# Nanobody mutations at the interface with a ribonuclease P protein

Target, the ribonuclease P protein component from Alphaproteobacteria: MIQRLKTRRQFLRVAAENRKWAAPGIVLQAAPQPSDDRTGDNGPRYGLTVSKRVGNAVTRNRARRRLRAVAEEILPTIASTEYDYVLIGRKGTPSRDFSALRKDLKTGLEKLGALRELNNDNDAPDRAH

Starting nanobody, numbered sequentially along the chain: QVQLVESGGSLVQPGGSLRLSCAASGRTFNVNSMGWFRQAPGKEREFVAAISLFLGDTNYADSAKGRFTLSRDNTKNTVYLQMNSLKPDDTAVYYCAASVLPWFSEDEEWYQYWGQGTQVTVSS

All structures, and all judgments of whether a mutation raised, lowered or preserved binding, were computed rather than measured.

## P102A

In the binder's CDR3 loop, P102 rested against target K20 and Q29. For the P102A variant, predicted affinity declined sharply. Alanine kept the K20 contact but lost Q29. The proline ring probably both filled this space and restrained the loop backbone.

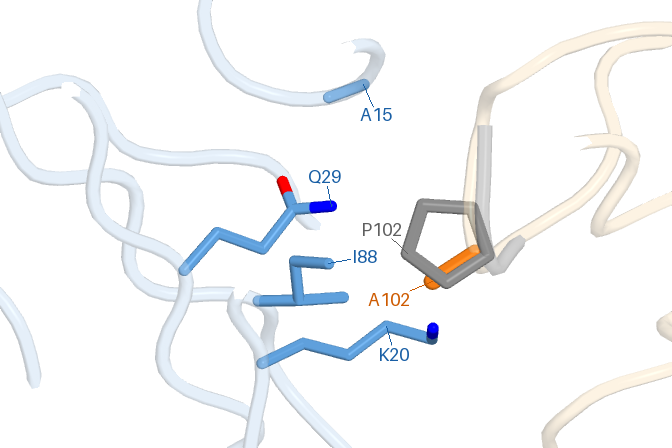
P102A is shown near target A15, K20, Q29 and I88, with the old side chain gray, the new one orange and target residues blue. Only one of the repeated predictions is pictured each time, with dashes for its possible hydrogen bonds; a bond that most other predictions lack is treated as absent in the text.

## D57Y and P102A

This variant combined P102A with a mutation at CDR2 residue D57, which grazed target R53. The pair was predicted to make a much worse binder, and no reliable complex emerged. Since P102A was damaging alone, the result showed only that D57Y did not rescue it.

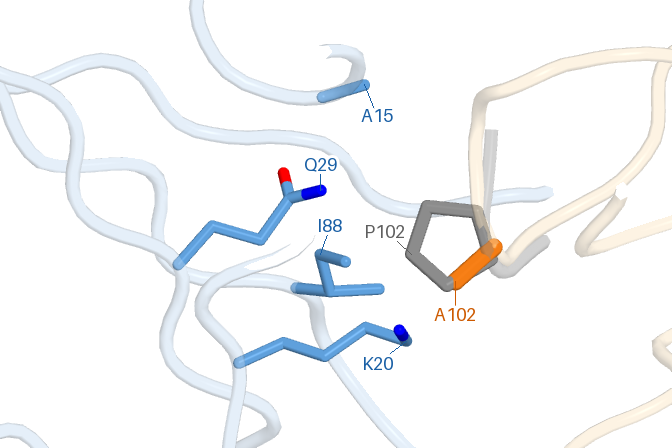
P102A is superimposed on the parent pose beside target A15, K20, Q29 and I88.

## F29L and L55T

The backbone of F29, in CDR1, formed a hydrogen bond with target N18, while L55, in CDR2, lay against target V27. F29L with L55T gave a worse binder in the model.

L29 only brushed N18, and T55 moved against target R90. Binder F54 took over V27, D57 paired with R90 and N59 met R53, but binder V100 lost the helical target residues A15 and A16. The gains around CDR2 apparently did not offset the losses elsewhere.

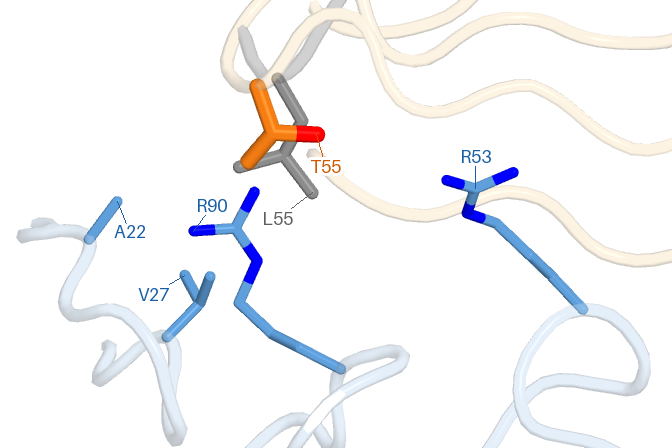
L55T is shown with target A22, V27, R53 and R90.

## F29I and W103S

Here the mutations fell on F29, the binder's link to target N18, and on CDR3 residue W103, which covered T49 and I88 on the target's strands. The variant was expected to bind far less strongly than the parent sequence, and its placement was uncertain. Serine may have been too short to reach the strand surface, but F29I could also have been responsible.

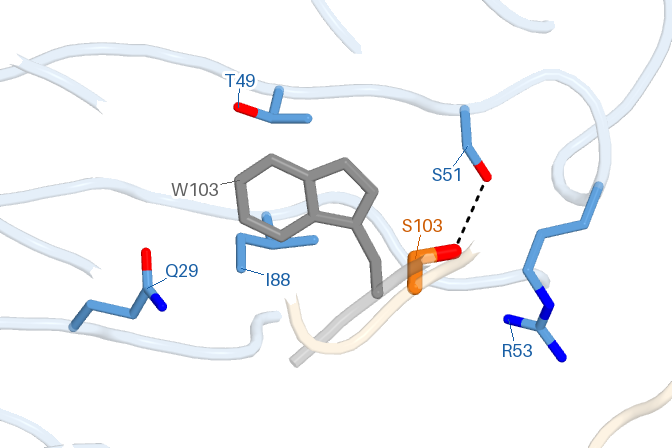
W103S is shown with target Q29, T49, S51, R53 and I88.

## L55V

Binder L55, the contact for target V27, was next mutated alone. The L55V variant's computed affinity decreased greatly. Valine made only glancing contact with target A22, V27 and R90, and binder F54 again settled against V27. Like threonine, valine is short and branches near the backbone, which may have suited this loop poorly, although the contacts hardly explained so large a loss.

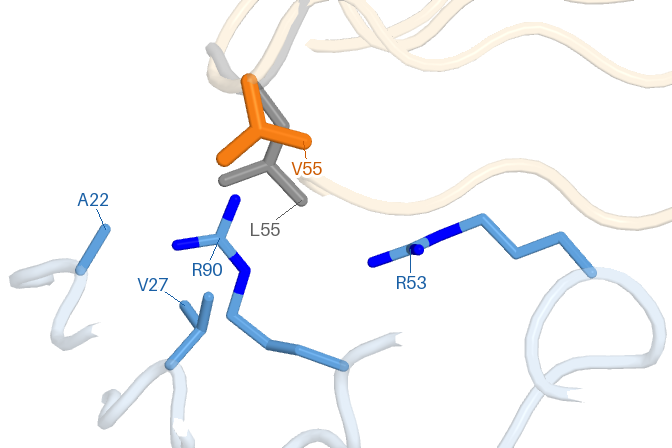
L55V is shown with target A22, V27, R53 and R90.

## N32S and D57N

CDR1 residue N32 formed hydrogen bonds with target N18 and K20, and binder D57 lay at the edge of target R53. What N32S with D57N produced was much weaker predicted binding, without a dependable structure. Shortening one side chain could have broken the hydrogen bonds, while neutralizing the other removed a negative charge near arginine. The two effects could not be separated.

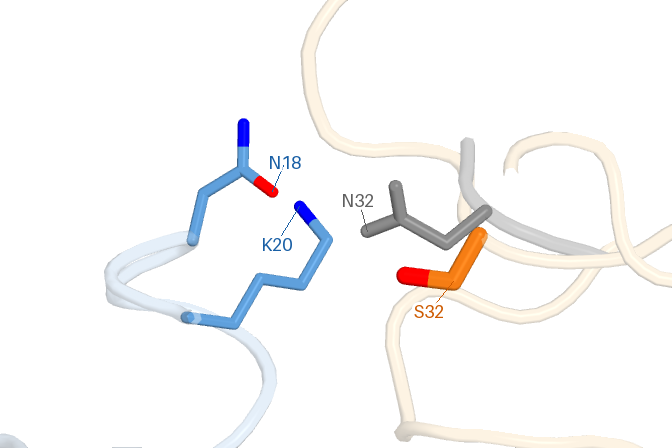
N32S is superimposed on the parent pose beside target N18 and K20.

## S99T

S99, in CDR3, had no persistent contact with the target. For the S99T variant, predicted affinity improved, and it became the parent sequence. Threonine lightly touched target L12. Its extra methyl group may have extended the nonpolar contact with this helix or steadied the loop, since the new contact itself was small.

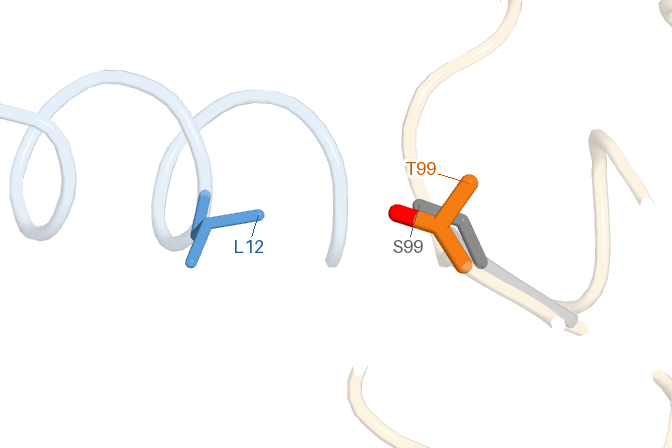
S99T is shown with target L12.

## F29L and F54E

Binder F29 lay against target N18 and bonded to it through the backbone, while CDR2 residue F54 covered target K20 and A22. Together, F29L and F54E were predicted to make a far worse binder, and the complex could not be modelled with confidence. Glutamate might seem a natural partner for lysine, but alanine and the hydrocarbon stem of lysine probably suited a ring better. F29L, also present in an earlier weakened variant, may have contributed.

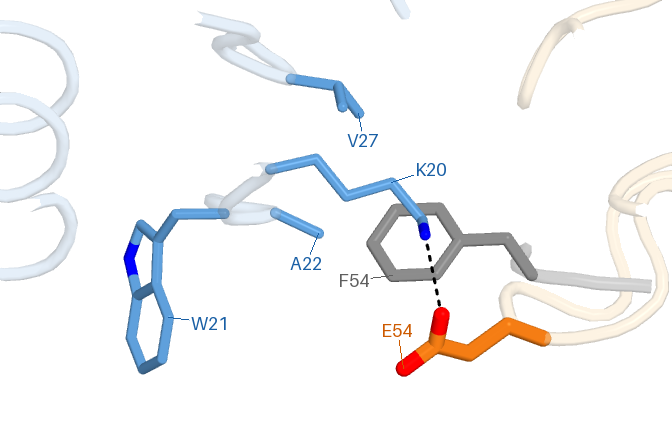
F54E is shown with target K20, W21, A22 and V27.

## F104W

CDR3 residue F104 leaned on target R53. F104W brought essentially no change in predicted binding, so the parent sequence kept phenylalanine. The larger ring reached target S51 and K52 as well as R53. Either aromatic residue evidently fitted here, and broader contact did not by itself bring an advantage.

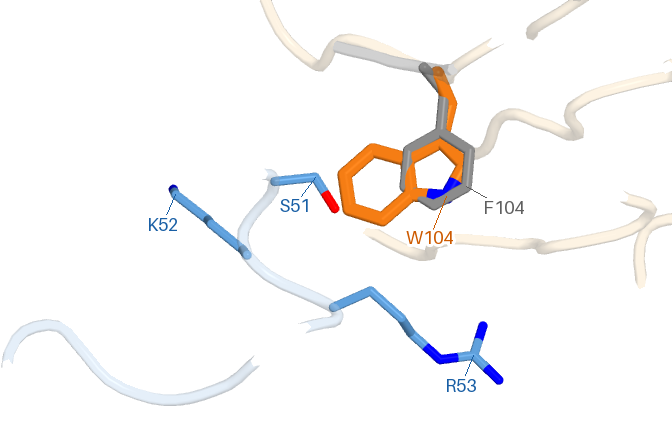
F104W is shown with target S51, K52 and R53.

## W103E and Q112L

In CDR3, W103 covered target T49 and I88, and Q112 skimmed target L12. The W103E and Q112L variant was expected to bind more strongly than the parent sequence, and both mutations were carried forward.

E103 retained contact with I88, formed a hydrogen bond with target S51 and lay along target R53 in a salt bridge. L112 packed against L12. Each suited its surroundings, an acid beside a positive charge and one leucine beside another, but neither was tested alone.

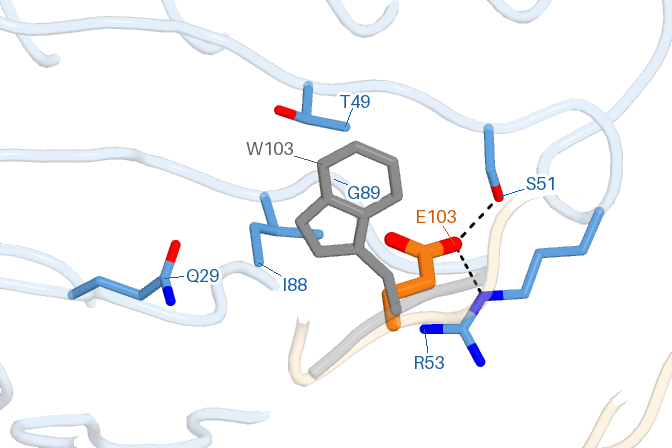
W103E is shown with target Q29, T49, S51, R53, I88 and G89.

## N32Y and W110F

Binder N32 was hydrogen bonded to target N18, and CDR3 residue W110 spanned R8, F11 and L12 on the target helix. With N32Y and W110F, computed affinity decreased steeply, and no trustworthy binding mode was found. Tyrosine may have crowded a compact polar site, phenylalanine may have covered too little of the helix, or both.

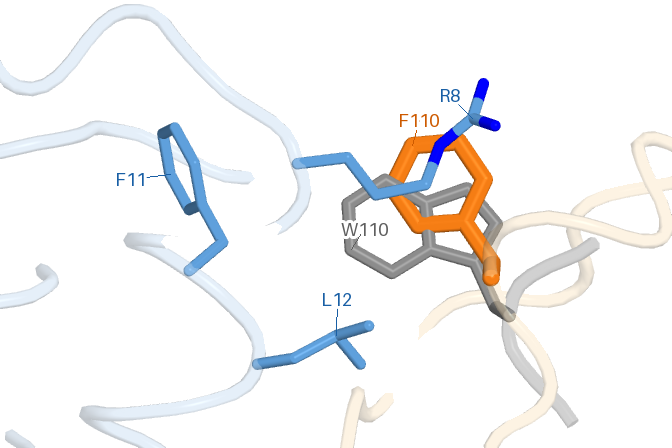
W110F is shown with target R8, F11 and L12.

## P102H and E103Y

Binder P102 now touched target K20, Q29 and I88, while its neighbor E103 engaged S51, R53 and I88. P102H with E103Y produced far weaker modelled binding.

H102 contacted target A15, K20 and Q29, forming a hydrogen bond with the last. Y103 lay on T49 and I88, and binder V100 gained target L12. These contacts apparently could not make up for losing the proline's rigidity and the glutamate's bonds to S51 and R53.

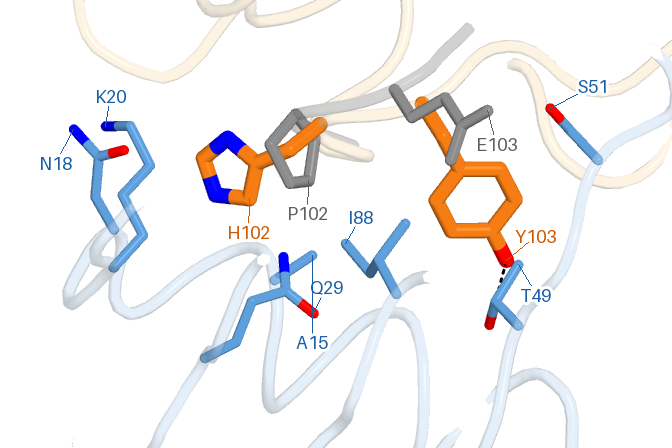
P102H and E103Y are shown with target A15, N18, K20, Q29, T49, S51 and I88.

## L55D and E109W

Binder L55 contacted target V27, and CDR3 residue E109 lay against target R8 in a salt bridge. For the L55D and E109W variant, predicted affinity declined severely, leaving the docking uncertain. One mutation put a charge near a nonpolar residue and the other removed a charge from an ion pair, so either could have caused the loss.

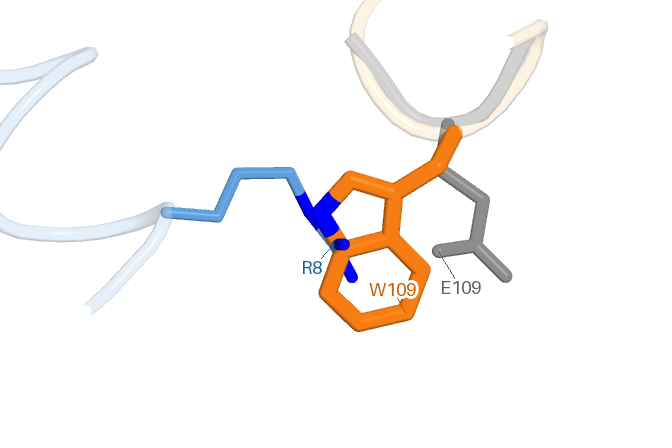
E109W is superimposed on the parent pose beside target R8.

## N32I and V100Y

Binder N32 bonded to target N18, and CDR3 residue V100 fitted against target A15 and A16. N32I with V100Y was predicted to be a much worse binder, with no convincing pose. Isoleucine could not form side-chain hydrogen bonds, and tyrosine may have been too bulky for the close approach to the alanines. Their separate roles remained unknown.

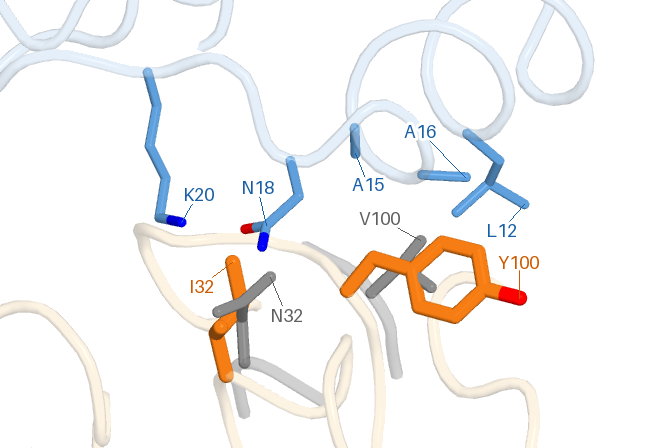
V100Y and N32I are shown with target L12, A15, A16, N18 and K20.

## S33T and F104W

CDR1 residue S33 made no lasting target contact, while binder F104 rested on target R53. S33T with F104W gave a better binder in the model, and both mutations were kept.

T33 remained clear of the target, and W104 contacted K52 and R53. Binder N30 gained target N18, E103 traded I88 for packing on T49 and S51, and L55 left V27. Because F104W had been neutral in an earlier parent sequence, the gain may have come indirectly from T33 or from tryptophan's new neighbors, including E103.

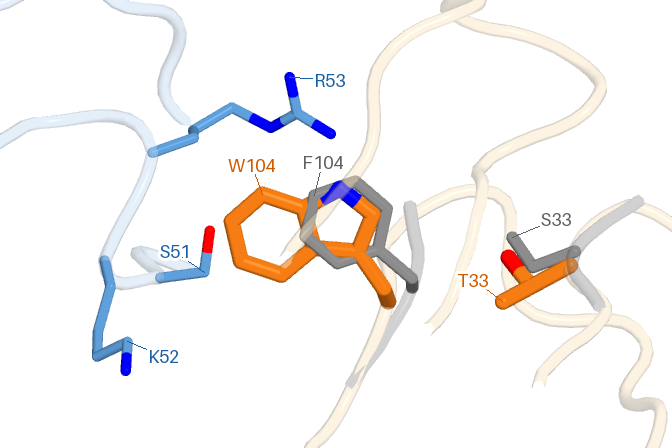
The F104W and S33T variant is shown with target S51, K52 and R53.

## What the predictions favored

The best design carried S33T, S99T, W103E, F104W and Q112L. It had a confidently modelled interface and was predicted to bind far better than the starting nanobody.

Its sequence: QVQLVESGGSLVQPGGSLRLSCAASGRTFNVNTMGWFRQAPGKEREFVAAISLFLGDTNYADSAKGRFTLSRDNTKNTVYLQMNSLKPDDTAVYYCAATVLPEWSEDEEWYLYWGQGTQVTVSS

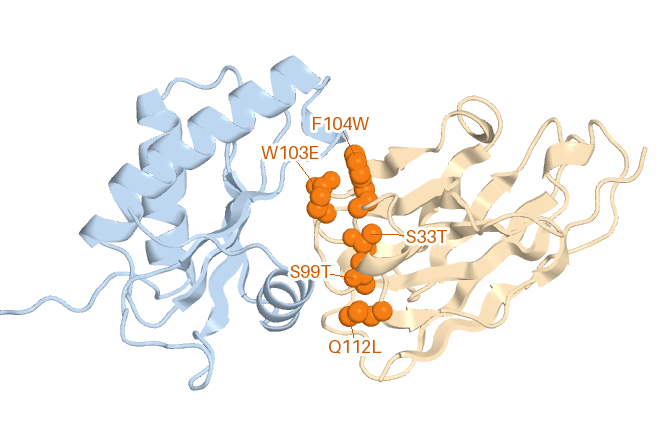
The whole complex is shown with the target pale blue, the binder pale orange and the mutated side chains as orange spheres.

Along the target helix from R8 to A16, the predictions favored nonpolar cover from binder V100, L101, W110 and L112, with T99 nearby. On the target's strands, they favored proline at binder position 102 and were consistent with an aromatic ring at 54. Target N18 and K20 took hydrogen bonds from CDR1, notably from the compact amide of N32.

The target's positive charges were met by acids: binder E109 paired with R8, E106 with K52, and D57 and E103 with R53, while W104 lay across K52 and R53.

The clearest mutations to avoid were P102A and L55V, each predicted to be very costly alone, even though L55 eventually lost its contact with V27. Paired mutations gave less certain warnings against replacing F29 or N32, charging position 54, enlarging V100, shrinking W110 or removing the acid at 109. Overall, the predictions favored preserving the close fit of CDR3 while matching charges and extending nonpolar contact around it.